# Mutating a minibinder against a Sphingomonadales epoxide hydrolase

The target is an epoxide hydrolase from Sphingomonadales.

Target sequence: MTNIAIVAAFCEAWKSRDPDAIAALMSEDCFYHNVPMAPVIGRAAIAEFIRGFMGDAKSAEFEILAIAEAADGTVLTERIDRFEMTAGTVALPVMGSFRIKDGLIHRWLDYFDMTHFAPQPAE

Starting binder sequence: MSEKEKLLEELEDLAEIIRRSEYSTPEARALAQGLGMRLIYLRYGPLPGAKSPEELEEIRAAAERVRAIYERVMRAQ

Predicted structure:
């Protein structure tokens, strides 16, 4: 699979809302950094992060608006991350950077503004 | 302060204690961080009825989960 295809499949896996299935696509020592927050290191810890974050969400979708691969194999994504929660639906504009190793996500950085979760385009 | 604001402030404090404690496992620290991210949604997200009973119930449920992690970390001392 291409690096772009690996990242696209990883983003698609979030629809399962299964933290262990998502983390299985990441390397054992994966570096995961939501840049406004502290990093989470390691597949097991990342699965627990996803578990706390996902909770009882009714749906999850990473909508890819643009995707490109840099010369060094880094994959860059422009996304809207959408979640249906009990209290309502949220959407977060995110820029992501992914490094792939042995077919797995090895380093994942997400850049976003915590105060701009939801300029919903029409809301 | 409203109940929402008091709960969010308490959760931020507990999450920081969990994050900095030498007695936290990486898994407990990560779970608390994930819960914290979810609460940022509730603080800043454009949720329909953001001041509804459902929002407060979700914040209270998240608070209970964070308190449980905190208690587990403190018992490990």
């Amino acid at each position: 699979m291409t690096n772009i295809a690996i990242v696209a499949a990883f983003c698609e896996a979030w629809k399962s809302r299964d933290p262990d299935a998502i983390a299985a696509l990441m390397s054992e020592d994966c570096f995961y950094h939501n840049v406004p927050m502290a990093p989470v290191i390691g597949r097991a810890a990342i699965a627990e992060f996803i578990r706390g974050f996902m909770g009882d969400a009714k749906s999850a979708e990473f909508e890819i608006l643009a995707i490109a691969e840099a010369a060094d194999g880094t994959v860059l994504t422009e996304r809207i991350d959408r979640f249906e929660m009990t209290a309502g639906t949220v959407a977060l504009p995110v820029m992501g950077s992914f490094r792939i190793k042995d077919g797995l996500i090895h380093r994942w950085l997400d850049y976003f503004d915590m105060t701009h979760f939801a300029p919903q385009p029409a809301e | 302060m409203s109940e929402k604001e008091k709960l969010l402030e308490e959760l931020e404090d507990l999450a920081e204690i969990i994050r900095r404690s030498e007695y936290s496992t990486p898994e407990a620290r990560a779970l608390a961080q994930g819960l914290g991210m979810r609460l940022i949604y509730l603080r800043y997200g454009p949720l329909p009825g953001a001041k509804s009973p459902e929002e407060l119930e979700e914040i209270r449920a998240a608070a209970e989960r964070v308190r449980a992690i905190y208690e587990r970390v403190m018992r490990a001392q």

Every structure and binding outcome here is computed; nothing was measured.

## Design 1: E55S

What happens when Glu55, in the binder's helix 3, becomes serine?

Prediction: Modelled affinity falls, and the start remains the working design. Glu55 rests against target Ala87, which serine may be too short to reach. The mutant cannot be placed reliably, so its contacts are unknown.

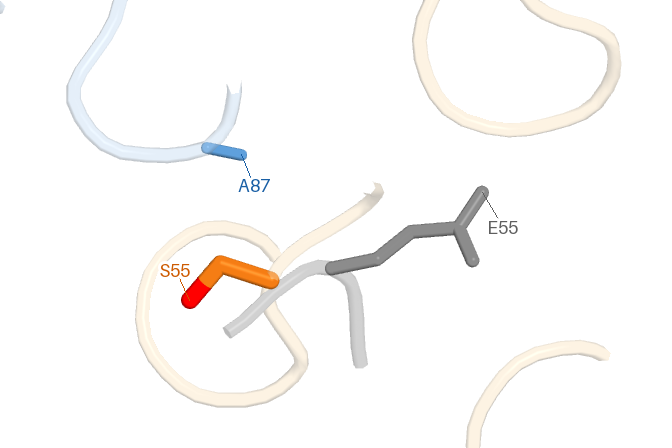
E55S beside target Ala87, with the old side chain gray, the new one orange and target residues blue. Throughout, dashed lines are the polar contacts of just the one model drawn; the description keeps to bonds found in a majority of the models.

## Design 2: M37F/Y41W/E55S

What if that serine comes with two bulkier side chains in the binder's helix 2?

Prediction: Binding is far less likely, by the model. Binder Met37 and Tyr41 cover a hydrophobic patch around target Phe53. Larger groups might crowd it, but the new geometry is uncertain, and E55S is unfavorable on its own.

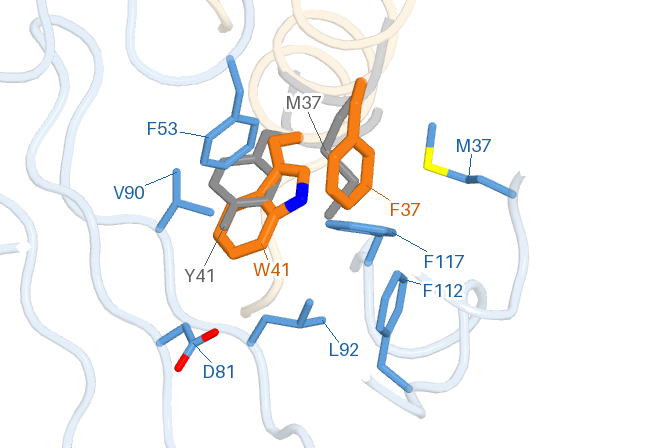
Y41W and M37F among target Met37, Phe53, Val90, Phe112 and Phe117.

## Design 3: L31H/G34Y/R38H

How do three aromatic rings along helix 2 fare?

Prediction: They are expected to destabilize the complex greatly, leaving no dependable pose. Originally, binder Leu31 touches target Glu48, while Gly34 and Arg38 hydrogen-bond to the backbone of target Phe53. Glycine lets backbones approach closely, so tyrosine may not fit, though its effect is not isolated.

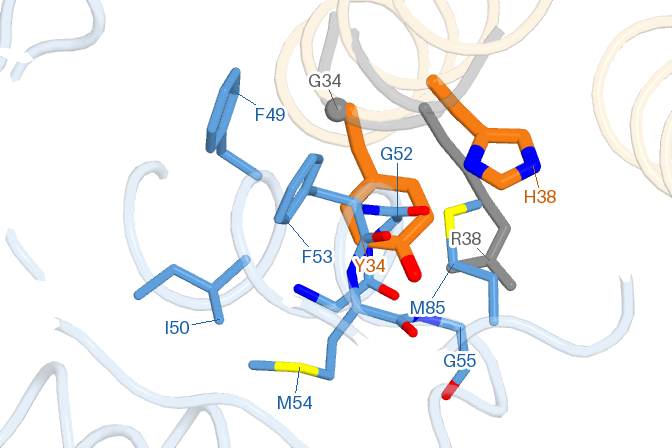
R38H and G34Y overlaid on the earlier pose, near target Gly52, Phe53 and Met54.

## Design 4: R38A

What does trimming binder Arg38 to alanine do?

Prediction: Computed affinity drops sharply, and the binder's placement becomes uncertain. Arginine hydrogen-bonds to the target backbone at Phe53 and Met54, lies against Phe53 and Met85, and forms a salt bridge with Asp56. Alanine lacks the necessary reach and charge, which probably explains the loss.

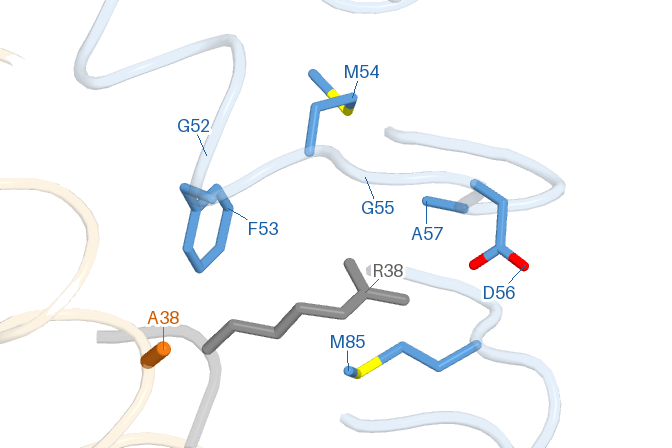
R38A overlaid on the earlier pose, near target Phe53, Met54, Asp56 and Met85.

## Design 5: A30L/R38F/L47Q

What about phenylalanine at binder position 38, with leucine at 30 and glutamine at 47?

Prediction: The model finds binding much less likely and offers no trustworthy arrangement. Phenylalanine cannot form the salt bridge to target Asp56, and leucine may crowd target Ala45 and Phe49, where alanine sat. Binder Leu47 has no consistent contact to lose.

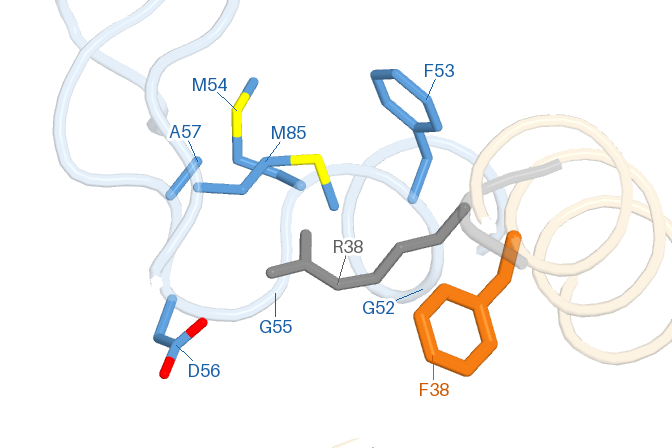
R38F overlaid on the earlier pose, near target Phe53, Asp56 and Met85.

## Design 6: R38K/Y41W/M74K

How does the binder respond to lysines at 38 and 74, plus tryptophan at 41?

Prediction: Modelled affinity rises, and this becomes the working design. Lys38 keeps the salt bridge to target Asp56 but loses arginine's backbone hydrogen bonds. Trp41 meets the same hydrophobic residues as tyrosine, position 74 stays off the interface, and binder Pro46 gains target Phe117. No single mutation can be credited.

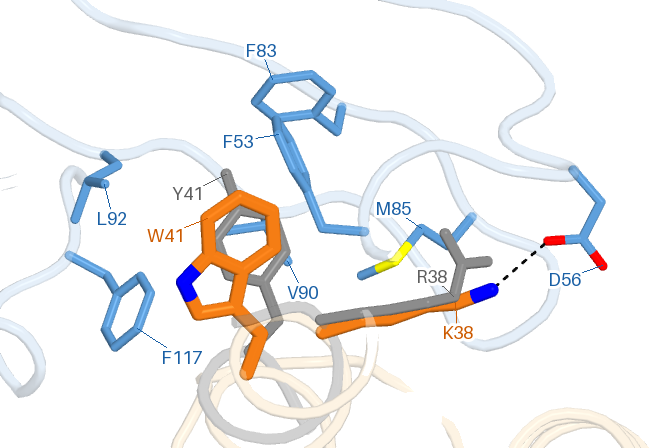
Y41W and R38K with target Phe53, Asp56, Phe83, Met85 and Phe117.

## Design 7: K38R/W41M/E54D

What if arginine returns to binder position 38, with methionine at 41 and aspartate at 54?

Prediction: Computed affinity is about unchanged, so the working design stays. Arg38 regains its backbone hydrogen bonds, Met41 keeps tryptophan's partners except target Phe83, and Asp54 touches target Thr86 as glutamate did. Gains and losses may cancel.

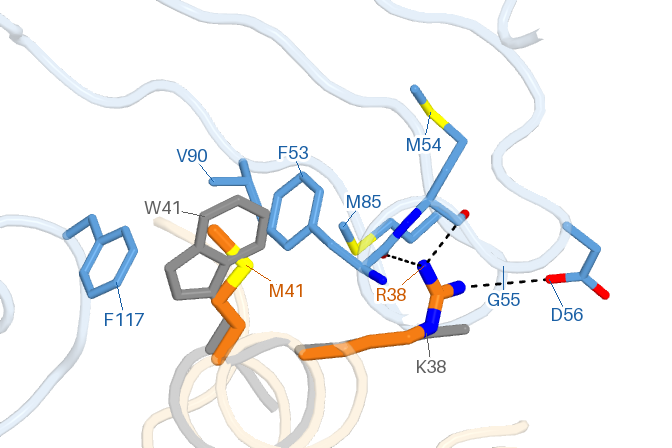
W41M and K38R with target Phe53, Met54, Asp56 and Val90.

## Design 8: E27W/W41H/L47Y

What follows from placing tryptophan, histidine and tyrosine along helix 2?

Prediction: The trio is predicted to destabilize the complex severely. Binder Glu27 ordinarily meets target Ala44 and Glu48, and Leu47 now lines target Ala87 through Val90. Histidine may be too polar for Trp41's hydrophobic site, but without a reliable pose the cause stays open.

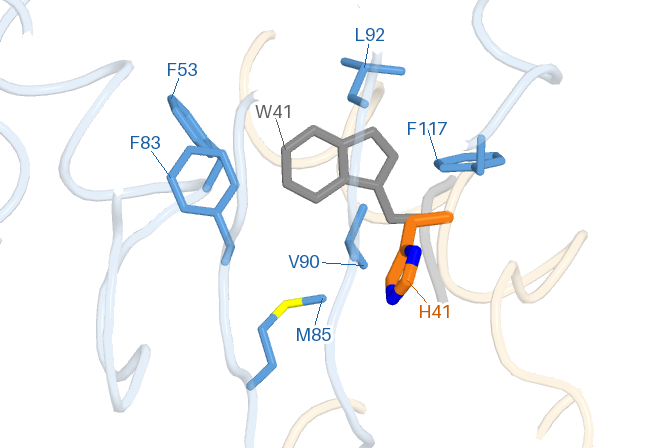
W41H overlaid on the earlier pose, among target Phe53, Phe83, Val90 and Phe117.

## Design 9: S24K

What does lysine do in place of Ser24, in a binder loop?

Prediction: Binding becomes far more likely, by the model, and S24K joins the working design. Neither residue steadily touches the target. Elsewhere, binder Lys38 gains a hydrogen bond to the backbone of target Phe53, and binder Leu42 and Tyr44 reach target Met85 and Phe117, respectively, while some other contacts disappear. The effect seems indirect, and the contacts do not reveal its cause.

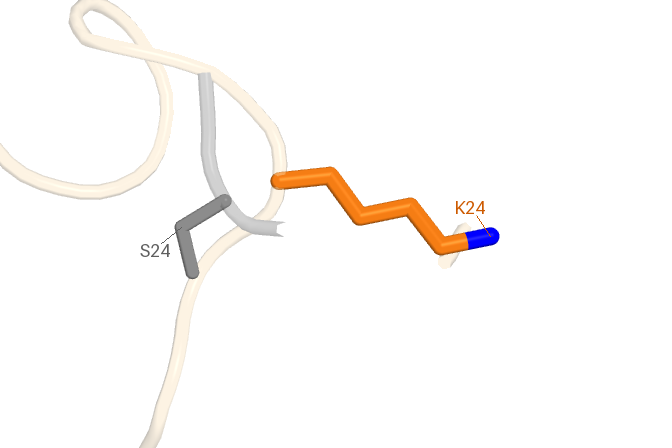
S24K, with no target residue near enough to draw.

## Design 10: A30V

How does binder Ala30 compare with a branched valine?

Prediction: Expected affinity falls steeply with valine. Alanine fits against target Ala45 and Phe49; valine trades Phe49 for Val40 and Glu48. Binder Glu27 and Leu31 also lose target Ala44 and Glu48, respectively, suggesting that the extra bulk disturbs how the helices fit together.

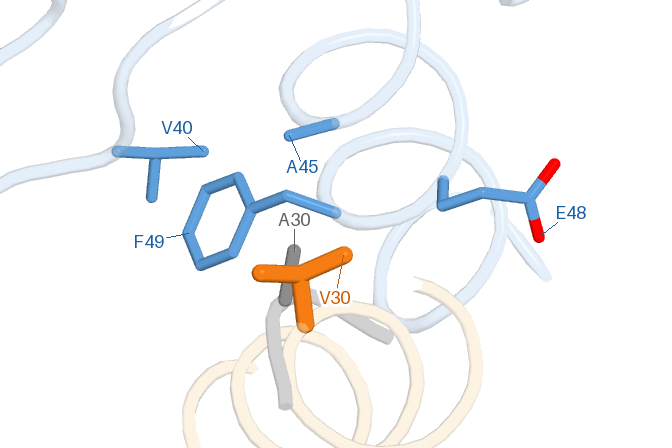
A30V beside target Val40, Ala45, Glu48 and Phe49.

## Design 11: L31F/K38S/I40D

What if helix 2 takes phenylalanine, serine and aspartate together?

Prediction: The modelled complex is strongly destabilized. Binder Phe31 adds target Gly52, but Ser38 loses the Asp56 salt bridge, the Phe53 hydrogen bond and the Met85 contact. Binder Asp40 puts a charge where isoleucine met hydrophobic target Met114. Either polar mutation could contribute.

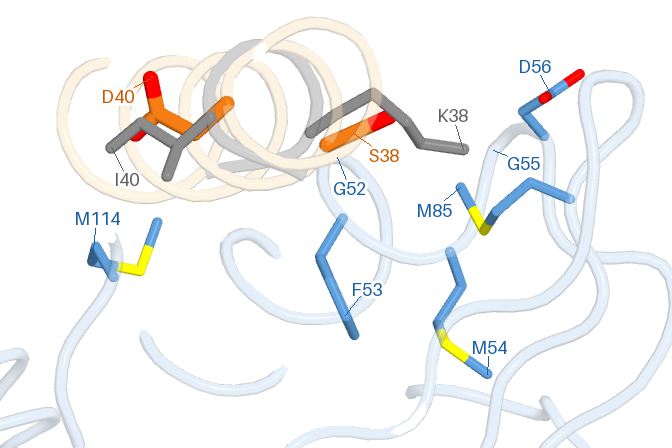
K38S and I40D with target Phe53, Asp56, Met85 and Met114.

## Design 12: A30D/I40L/L42F

How does aspartate at binder position 30 fare alongside two hydrophobic swaps?

Prediction: This design is much less likely to bind, by the model, and its position is unresolved. Aspartate may be too large for alanine's site, or repelled by nearby target Glu48. The swaps, which face target Met114 and Met85, cannot be judged separately.

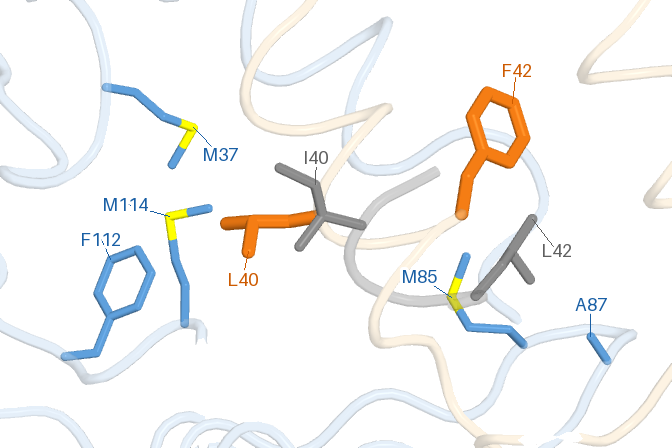
I40L and L42F near target Met85, Phe112 and Met114.

## Design 13: W41Y

What happens when binder Trp41 alone reverts to tyrosine?

Prediction: Modelled affinity holds roughly steady, and the working design keeps tryptophan. Tyrosine retains target Phe53, Phe83, Val90 and Phe117, exchanging Met85 for Leu92. Either aromatic side chain appears to cover this hydrophobic patch adequately.

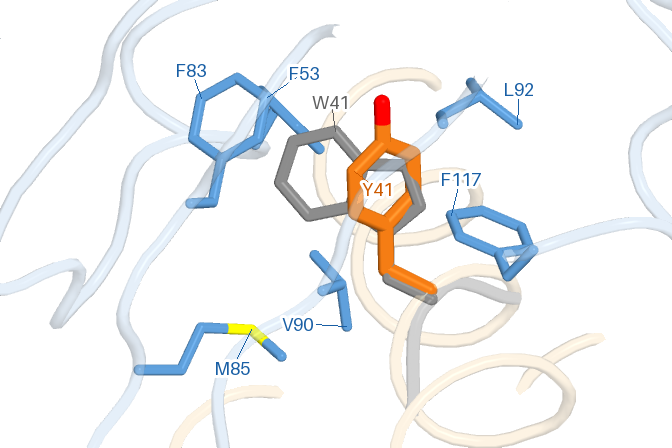
W41Y among target Phe53, Phe83, Met85, Val90, Leu92 and Phe117.

## Design 14: E27M

What does uncharged methionine do at binder position 27?

Prediction: It is expected to destabilize the complex. Methionine keeps glutamate's contacts with target Ala44 and Glu48 and adds Ala45, while binder Ala30 loses target Phe49. That loss may matter, but the contacts give no clear explanation.

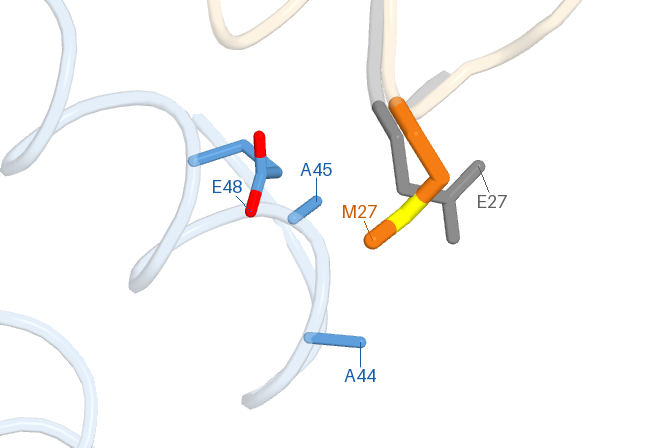
E27M beside target Ala44, Ala45 and Glu48.

## Design 15: Q33M/W41L/R65Y

What about methionine and leucine in helix 2, with tyrosine in helix 3?

Prediction: Computed affinity falls a long way, and the binder shifts. Its Met33 lacks glutamine's hydrogen bond to the backbone of target Ala38. Binder Leu41 reaches only target Phe53 and Phe117, and Tyr65 gives up arginine's salt bridge to target Asp56. Each loss may play a part.

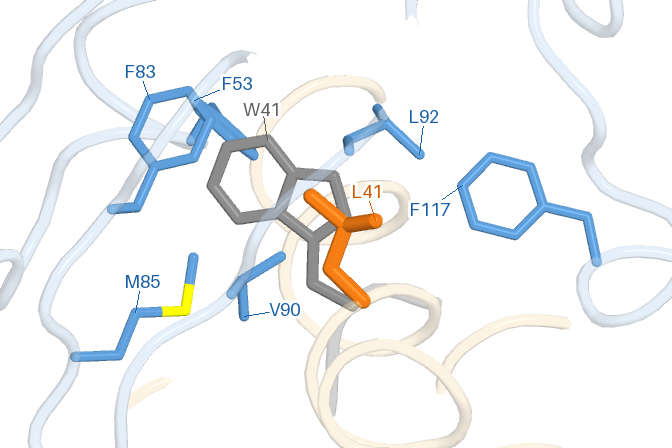
W41L among target Phe53, Phe83, Met85, Val90 and Phe117.

## Design 16: E27Y/L31V/M37H

How does helix 2 respond to tyrosine, valine and histidine?

Prediction: The model makes binding far less likely and settles on no pose. Binder Glu27 and Leu31 normally line the target helix around Glu48, while binder Met37 nestles against target Asn34, Met37, Phe49 and Phe53. Histidine may suit that largely nonpolar site poorly, though any of the mutations could be responsible.

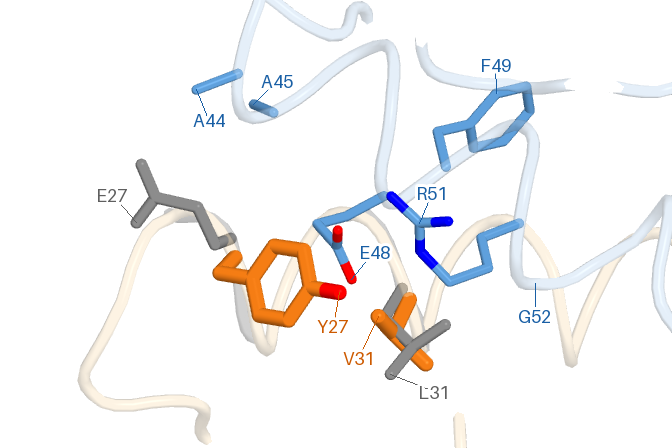
E27Y and L31V overlaid on the earlier pose, near target Ala44, Glu48 and Arg51.

## Design 17: E27L/L31I/L42F

What if leucine, isoleucine and phenylalanine enter that helix instead?

Prediction: They greatly destabilize the computed complex. Binder Leu27 trades target Ala44 for Ala45, Ile31 loses target Arg51, and Phe42 keeps target Met85. As with E27M, binder Ala30 parts from target Phe49, possibly reflecting a poorer fit between helices.

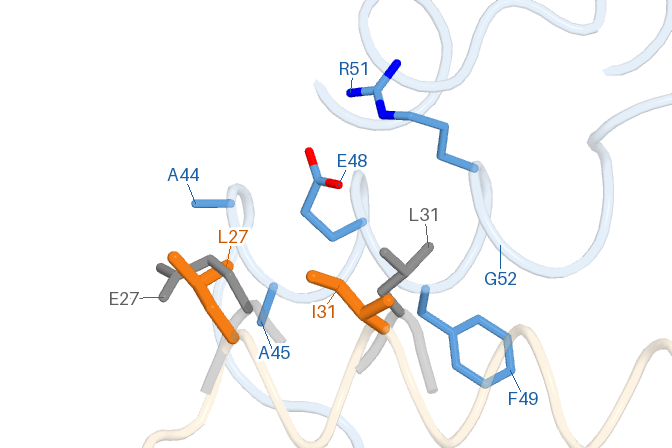
E27L and L31I beside target Ala44, Ala45, Glu48 and Arg51.

## Design 18: I40Y/Y44T/E58Q

What comes of adding a ring at binder position 40, removing one at 44 and neutralizing 58?

Prediction: Binding is about as likely, by the model, so the working design stands. Tyr40 keeps target Met114 and reaches Phe117, perhaps compensating as Thr44 loses target Thr115 and Phe117. Gln58 only grazes target Ala87. Binder Trp41 exchanges target Phe53 and Phe83 for Ala87 and Gly88.

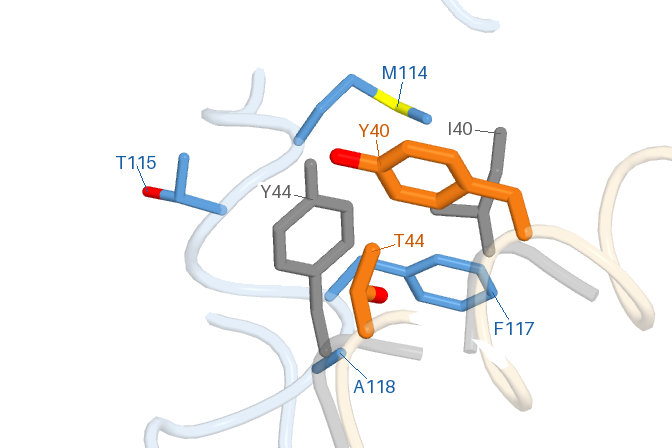
Y44T and I40Y with target Met114, Thr115, Phe117 and Ala118.

## Design 19: M37R/L42A/R65H

How does arginine at binder position 37 fare, with alanine at 42 and histidine at 65?

Prediction: Expected affinity plunges, and no credible pose emerges. Arginine would bring charge into methionine's largely hydrophobic site, alanine may fall short of target Met85, and histidine probably forfeits the salt bridge to target Asp56. Their shares cannot be separated.

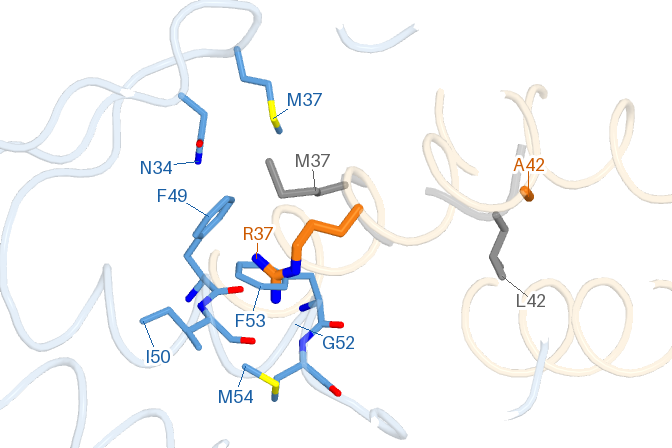
M37R and L42A overlaid on the earlier pose, near target Met37, Phe49 and Phe53.

## The final design: S24K/R38K/Y41W/M74K

Design 9 is the best overall, with predicted affinity far above the start.

Final binder sequence: MSEKEKLLEELEDLAEIIRRSEYKTPEARALAQGLGMKLIWLRYGPLPGAKSPEELEEIRAAAERVRAIYERVKRAQ

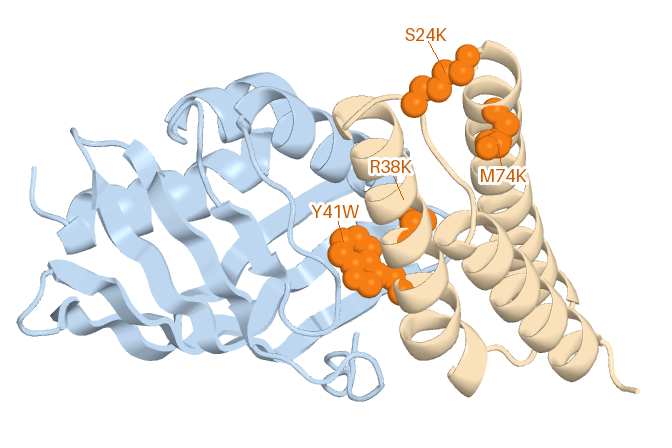
The final complex, with the target pale blue, the binder pale orange and mutated side chains as orange spheres.

## What this target wants from a binder

The predictions favor an interface carried by binder helix 2. Position 38 suits a long, positive side chain, lysine or arginine, that lies against target Phe53 and pairs with Asp56. The neighboring hydrophobic surface favors binder Met37 and tryptophan or tyrosine at 41, where methionine is also tolerated in one combination.

Against the target helix, the model prefers small Ala30 to valine and Glu27 to methionine. Binder Leu31, Gln33, Gly34, Leu42 and Arg65 seem worth keeping, although, like Met37, they are changed only in combinations. Positions 40 and 44 show some joint flexibility, and Lys24 is favored despite making no steady contact.

The predictions argue against extra bulk at binder positions 30 and 34, uncharged residues at 38, and histidine or charged groups facing the hydrophobic patch, with the firmest evidence at 30 and 38.